# Antibody Fv interface with the bovine SMARCAL1 HARP domain

The binder covered a surface of strands, loops and a stretch of helix on the HARP domain of bovine SMARCAL1 (SWI/SNF-related matrix-associated actin-dependent regulator of chromatin subfamily A-like protein 1). All structures and binding effects below were computed, and confirming them would take experiments.

Target sequence: VVGSQQGRCIRNGERFQVKIGYNEALIAVFKSLPSRSYDPATKTWNFSMTDYGPLMKAAQRLPGITLQPLE

Starting Fv: VH: QVQLVQSGAEVKKPGSSVKVSCKASGYTFTSALIHWVRQAPGQGLEWIGVISPKRGRTAYNQKFKGRATITADKSTSTAYMELSSLRSEDTAVYYCAREKYDEEYPDTYVDVWGQGTLVTVSS VL: QIQLTQSPSSLSASVGDRVTITCSASSSSYWFYWYQQKPGKAPKAWIYKASTLASGVPSRFSGSGSGTDYTLTISSLQPEDFATYYCQQDDNGLWTFGGGTKVEIK

Predicted starting complex, target first:
């Protein structure tokens, strides 16, 4: 499918990061979360684990995105 | 006008070190990343590493095994790349390059390159 | 570390030809770029986010691909397009370049 994006989450202690390419709708989700942090050097967003549930729920609603959950 | 101006060509002996400078002008130095890329004669592009002048954070190509050191001096808006234990295969043109740094718009790319610095390593 | 294999290493083409250059990554990358370089000059960003043209790049250029396989296409080659093209990926801030494709006048 054109525009289908794959991404994944990586846990680092009490925070997790999302590795994915650019997606405007998903960035809007990230910016809505209170613990958001963006690292431009790695082009990754990271969050407190308390935002994991809300992030994954919101991302599941977005067309053309598959975000692989934490293991 | 955004510019990156590099130091002049250098001739070095094997085993020595070289430090190339990259002076930035026309923008806020801490608002962008500075990458270092080299190109041996007749060869392709090879990434050396990157610095965030705002945070002082660096990352390096593992190939250089700690031989490369990238630094930045905010007071002079200048980035530096030092390569130690030089070998003949380190003969190359060394470039610095600016990648925009935008927390709000993470869709960035390298938009300005320095003119290049030829480093010749000869016995 | 992700390795990029660019194909072909060189090609000869005539003005007006359609040209396709490929770049294969050893594992999936999320950020993919193309650069144009002319002899004696620094490289220029050409395509970013795999398919978005950098400022000033003519619309005859296009990029496509995802995961491991990426292409750069020139729909109708022009005299100013004779150059070497490099692909590049960014994985967590760590860059690698392809070996380059030299596009020459036939």

Binder residues are marked HC (heavy chain) or LC (light chain) and numbered sequentially along each chain. Unmarked residues belong to the target. Each mutant was built on and compared with the baseline, the best design up to that point.

## HC CDR3 and the LC loops

Under the HC P106F and LC K49V mutations, interaction with the target was predicted to be disfavoured. HC Pro106 had rested against target Ile27 and Tyr38, and LC Lys49 against Tyr22. The mutant could not be placed reliably, so no new contacts could explain the result.

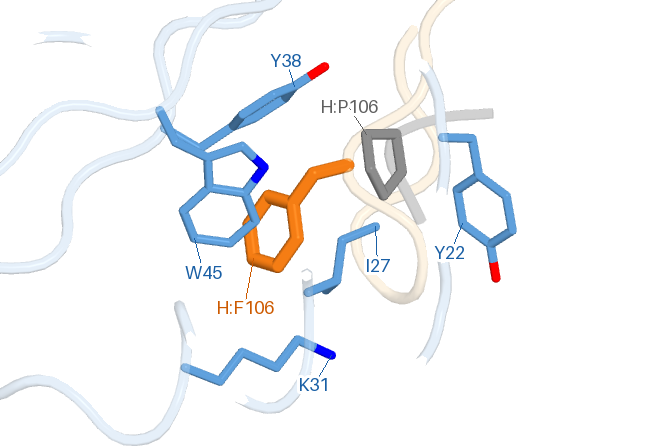
HC P106F near target Tyr22, Ile27 and Tyr38, with the old side chain gray, the new one orange and target residues blue. Throughout, dashed lines are the polar contacts of just the one model drawn; the text follows the consensus of the predictions, so the two can differ.

The computed outcome for HC T108S with LC N92F was a large gain. LC Asn92 had contacted Thr42, whereas the phenylalanine lay across Lys19, Ile20 and Thr44. HC Ser108 grazed Lys43, where the threonine had made no steady contact. HC Tyr105 also engaged Tyr22, although salt bridges to Lys31 and Lys19 were lost. The ring probably suited the nonpolar parts of its new neighbours, but the two mutations were not separated here. Both entered the baseline.

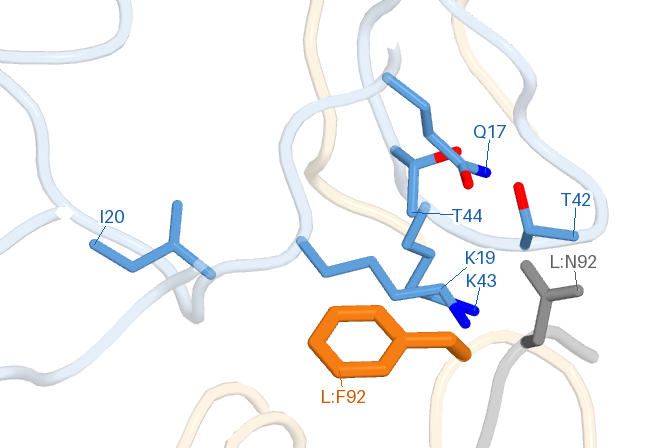
LC N92F with target Lys19, Ile20, Thr42 and Thr44.

## The HC loops around target Asp39 and Pro40

HC R57K with HC D102M favoured predicted binding. The lysine kept the arginine's salt bridge to Asp39 and added close packing there, while HC residue 102 only brushed Tyr38 in either form. Elsewhere, HC Arg55 hydrogen-bonded to the Tyr38 backbone, HC Glu104 reached Arg36 and Trp45, and LC Lys49 left Tyr22. Neither mutation could be credited alone, and both were kept.

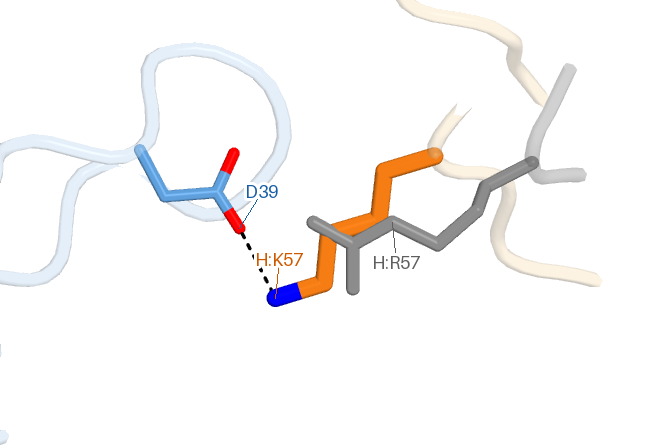
HC R57K with target Asp39.

For HC S52N, modelled binding got slightly better. The serine had no stable target contact, and the asparagine only just reached Pro40, while HC Arg55 lost its hydrogen bond to Tyr38. These contacts did not readily explain the small gain. The mutation joined the baseline.

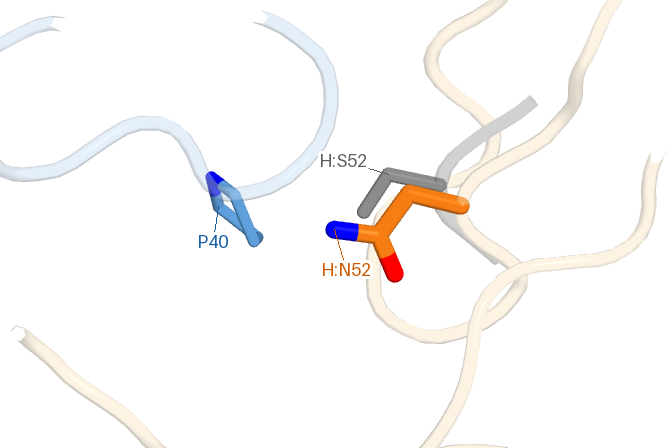
HC S52N with target Pro40.

With HC Y101L in place, the binder was predicted to fall far below the baseline. Leucine sat against Pro40 as tyrosine had, but HC Glu104 and HC Tyr105 lost contacts with Tyr38, and HC Ser108 lost a hydrogen bond to Lys43. New contacts with Tyr22 and Ile27 did not compensate. The flat aromatic ring may have both suited the proline and positioned the rest of the loop.

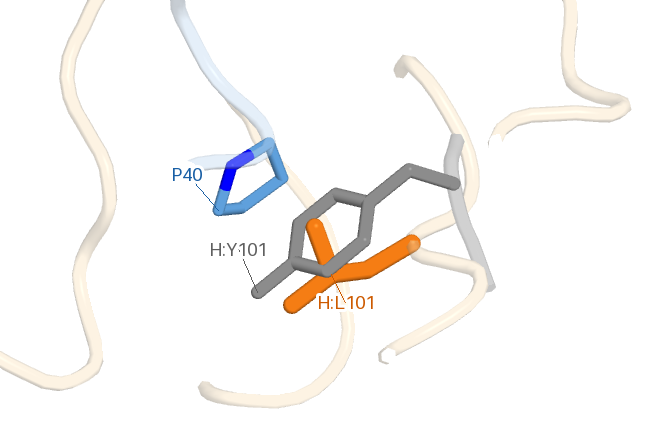
HC Y101L with target Pro40.

## HC CDR3 and the LC around target Tyr38 and Lys43

The model gave greatly impaired binding for HC P106F alone. In this baseline, the proline nestled among Tyr22, Ile27, Tyr38 and Lys43. Phenylalanine contacted Gly21, Tyr22 and Ile27 instead, and HC Glu104 lost its salt bridge to Arg36. The bulkier ring probably displaced the loop from the Tyr38 side of the site.

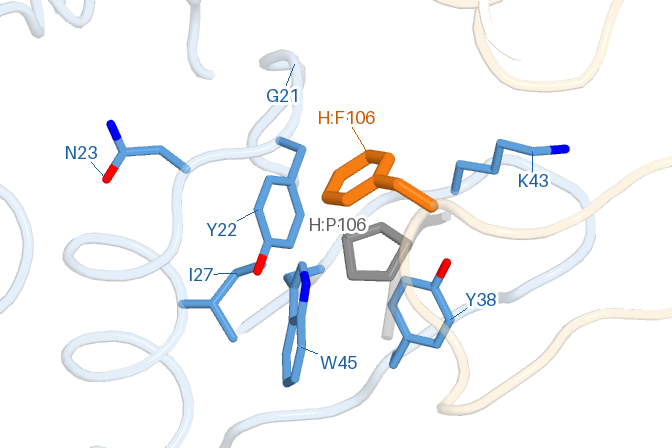
HC P106F with target Gly21, Tyr22, Ile27, Tyr38 and Lys43.

Under HC S108A and LC W31I, the computed interaction was strongly disfavoured. Alanine lacked the hydroxyl for serine's hydrogen bond to Lys43. LC Trp31 had covered both Gly21 and Lys43, but isoleucine reached only the lysine. Both mutations altered the surroundings of Lys43, and either could have caused the loss.

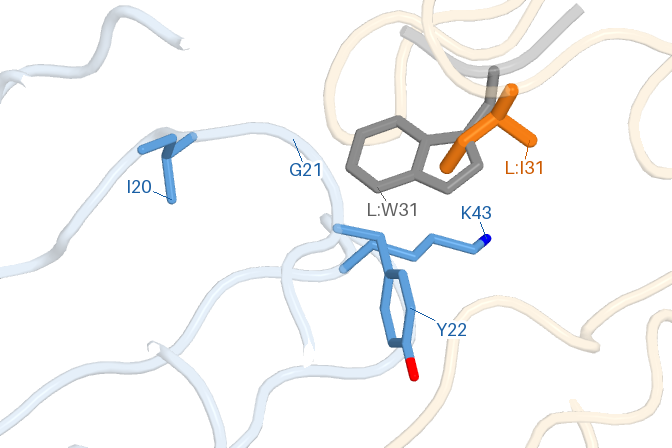
LC W31I with target Gly21, Tyr22 and Lys43.

Against the baseline, the predicted outcome for HC E104D with HC P106G was a loss. The glutamate had stretched along Lys31, Arg36, Tyr38 and Trp45, pairing its charge with Arg36, whereas the shorter aspartate met only Ile27. Glycine reduced the proline's broad packing to a faint touch on Tyr22.

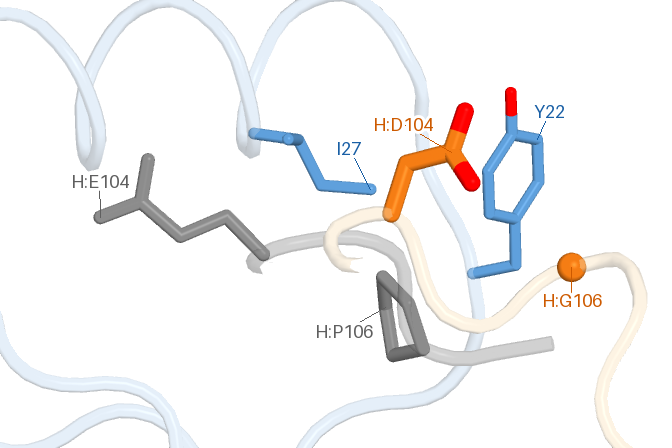
HC E104D and HC P106G with target Tyr22 and Ile27, the old binder overlaid on the new pose.

HC P106G by itself disfavoured modelled binding. Glycine merely skimmed Tyr38 in the site that proline had filled, and the unchanged HC Glu104 lost its hold on Lys31 and Arg36. This suggested that proline supplied both a compact nonpolar surface and a backbone constraint that oriented its neighbours.

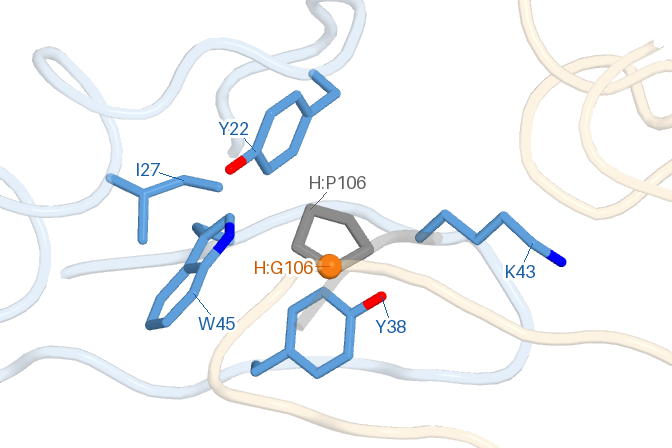
HC P106G with target Tyr22, Ile27, Tyr38 and Lys43.

When it came to HC P106I with LC G93Q, predicted binding got much worse. The mutations replaced the well-seated proline and a glycine that had lightly touched Ala41 and Thr42. No dependable bound arrangement emerged, leaving the structural cause and each mutation's share unknown.

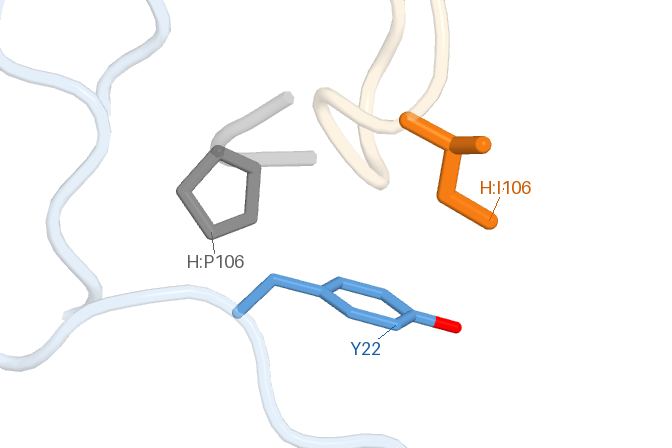
HC P106I with target Tyr22, the old binder overlaid on the new pose.

## The LC and HC flanks at target Lys19 and Arg36

With LC F92E in place, the binder was predicted to underperform the baseline by a wide margin. Glutamate formed a salt bridge with Lys19 and contacted Thr42, but gave up the phenylalanine's packing against Ile20 and Thr44. The bridge from HC Lys57 to Asp39 also disappeared. Nonpolar coverage apparently mattered more here than matching the lysine's charge.

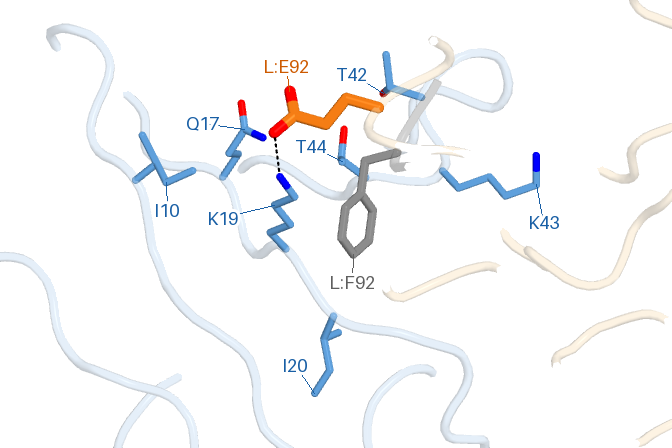
LC F92E with target Lys19, Ile20, Thr42 and Thr44.

The model returned severely impaired binding for HC P106G with LC W31I. The proline's packing dwindled to glancing contacts with Tyr22, Tyr38 and Trp45, and isoleucine scarcely met Lys43, where tryptophan had also covered Gly21. The loss exceeded that of HC P106G alone, suggesting that LC Trp31 made its own contribution.

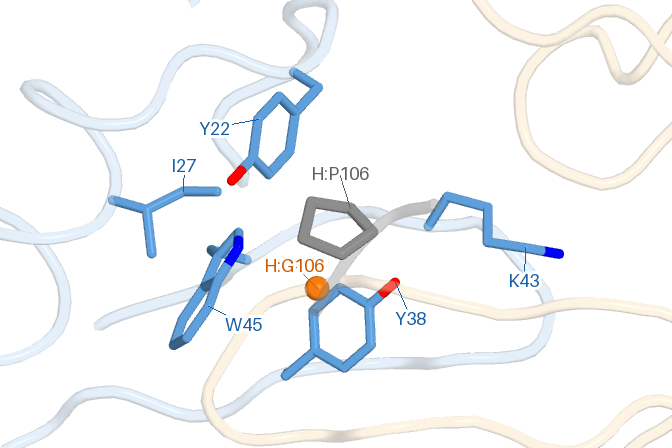
HC P106G with target Tyr22, Tyr38, Lys43 and Trp45.

Under HC Y101M and HC E104M, interaction was expected to be heavily disfavoured. HC Met101 stayed against Pro40, as the tyrosine had. HC Met104 contacted Ile27 instead of the glutamate's site around Arg36, and had no charge for a salt bridge. Losing the ring, the acid or both may have been responsible.

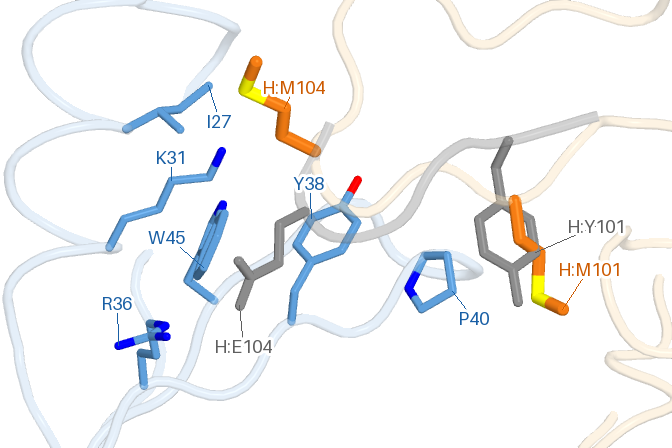
HC E104M and HC Y101M with target Ile27, Lys31, Arg36 and Pro40.

The computed outcome for LC F92D was a large loss. Aspartate formed a salt bridge with Lys19, hydrogen-bonded to Gln17 and touched Thr42, but the ring's contacts with Ile20 and Thr44 were gone. As with glutamate, added polar bonds seemed a poor exchange for that packing.

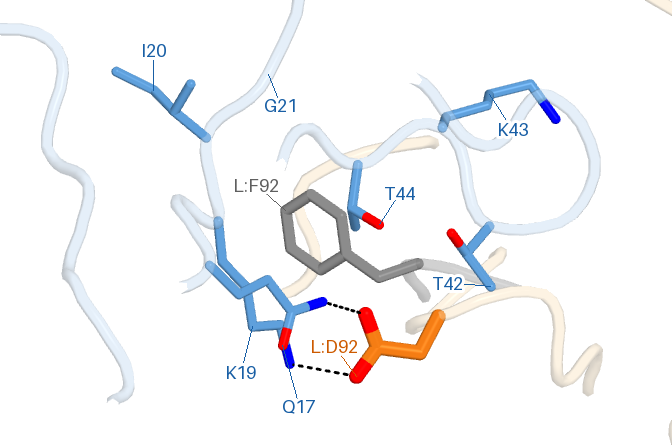
LC F92D with target Gln17, Lys19, Ile20, Thr42 and Thr44.

LC W31I with LC F92Y strongly disfavoured predicted binding. Tyrosine kept the phenylalanine's contacts with Lys19 and Thr44, but hydrogen-bonded to the Ile20 backbone instead of packing against that residue. Isoleucine again retained Lys43 and missed Gly21. Because the other mutants carrying LC W31I had also fared poorly, the result could not be pinned on the tyrosine.

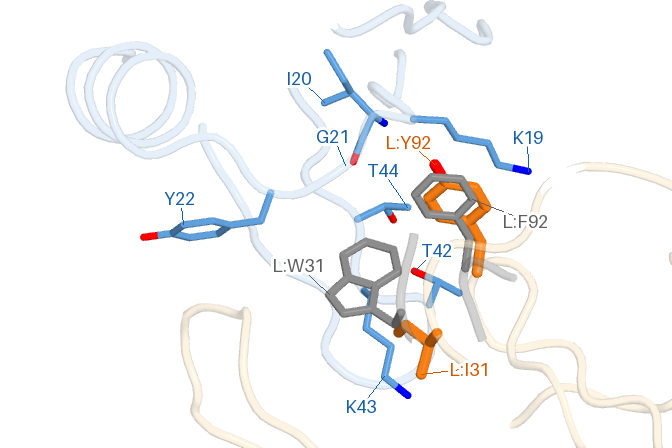
LC F92Y and LC W31I with target Lys19, Ile20, Gly21, Lys43 and Thr44.

## CDR1 and CDR3 of both chains

For HC Y105G with LC W31L, modelled binding got far worse. Glycine preserved the backbone hydrogen bond to Tyr38, which needs no side chain, but lost the tyrosine's contact with Tyr22. Leucine only brushed Tyr22 and Lys43, in place of tryptophan's cover over Gly21 and Lys43. Reduced aromatic surface was a plausible cause, though the two effects could not be separated.

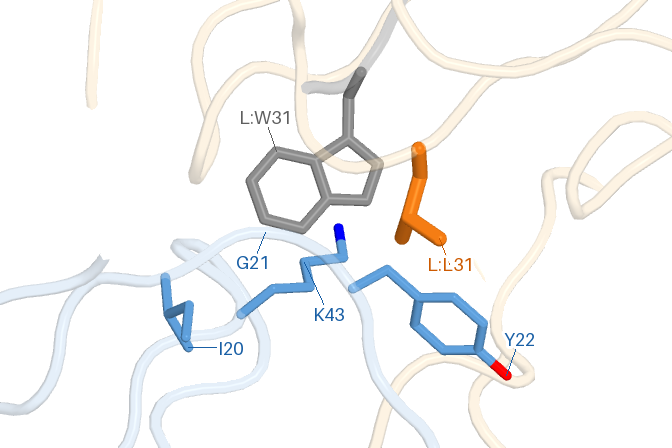
LC W31L with target Gly21, Tyr22 and Lys43.

With HC L33V and HC E104D, the binder was predicted to trail the baseline badly. Valine still met Pro40 and Ala41, and aspartate kept the Arg36 salt bridge and the glutamate's other partners except Tyr38. However, the hydrogen bonds from HC Tyr105 to Tyr38 and from HC Ser108 to Lys43 were lost. The shorter side chains may have reached their partners only by shifting HC CDR3.

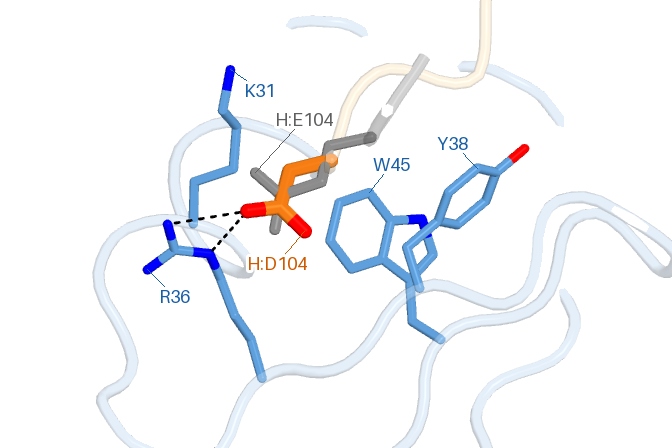
HC E104D with target Lys31, Arg36, Tyr38 and Trp45.

The model gave sharply impaired binding for LC Y30P with LC F92V. LC Tyr30 had hydrogen-bonded to the Gln6 backbone and leaned on Gly21, while LC Phe92 had covered Lys19, Ile20 and Thr44. The mutant's position on the target was too uncertain to show what replaced these contacts.

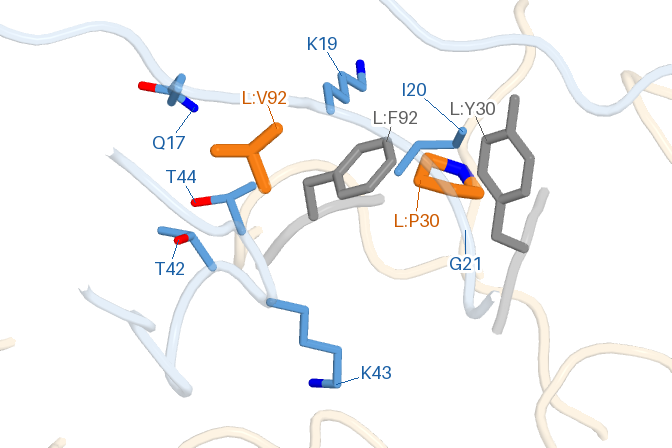
LC F92V and LC Y30P with target Lys19, Ile20, Gly21 and Thr44.

## The interface as a whole

The best design carried HC S52N, HC R57K, HC D102M, HC T108S and LC N92F. It was predicted to bind far better than the starting Fv, and its interface was modelled with confidence.

Final Fv: VH: QVQLVQSGAEVKKPGSSVKVSCKASGYTFTSALIHWVRQAPGQGLEWIGVINPKRGKTAYNQKFKGRATITADKSTSTAYMELSSLRSEDTAVYYCAREKYMEEYPDSYVDVWGQGTLVTVSS VL: QIQLTQSPSSLSASVGDRVTITCSASSSSYWFYWYQQKPGKAPKAWIYKASTLASGVPSRFSGSGSGTDYTLTISSLQPEDFATYYCQQDDFGLWTFGGGTKVEIK

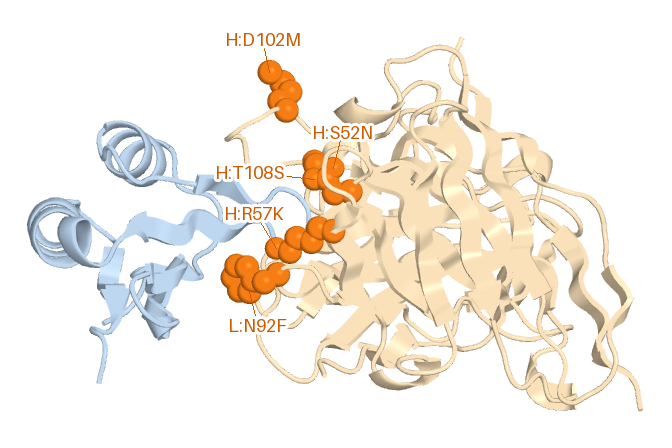
The final complex, with the target pale blue, the binder pale orange and side chains that differ from the start as orange spheres.

On the LC, the predictions favoured a nonpolar aromatic ring at position 92 over target Lys19, Ile20 and Thr44. They also supported a broad tryptophan at position 31 over Gly21 and Lys43, although it was only replaced in double mutants.

On the HC, they favoured tyrosine at 101 against Pro40 and a compact, rigid proline at 106 among Tyr22, Ile27, Tyr38 and Lys43. Double mutants gave less direct support for a long acidic side chain at 104 towards Arg36 and a tyrosine at 105 against Tyr22. In the best design, target Lys43 was held by salt bridges from HC Glu99 and LC Asp90, neither of which was varied, and by a hydrogen bond from HC Ser108. HC Lys57 paired with Asp39, and HC Leu33 covered Pro40 and Ala41.

The predictions argued against acids at LC 92 despite the nearby lysine, against either added bulk or glycine's flexibility at HC 106, and against trading the interface aromatics for smaller aliphatic side chains.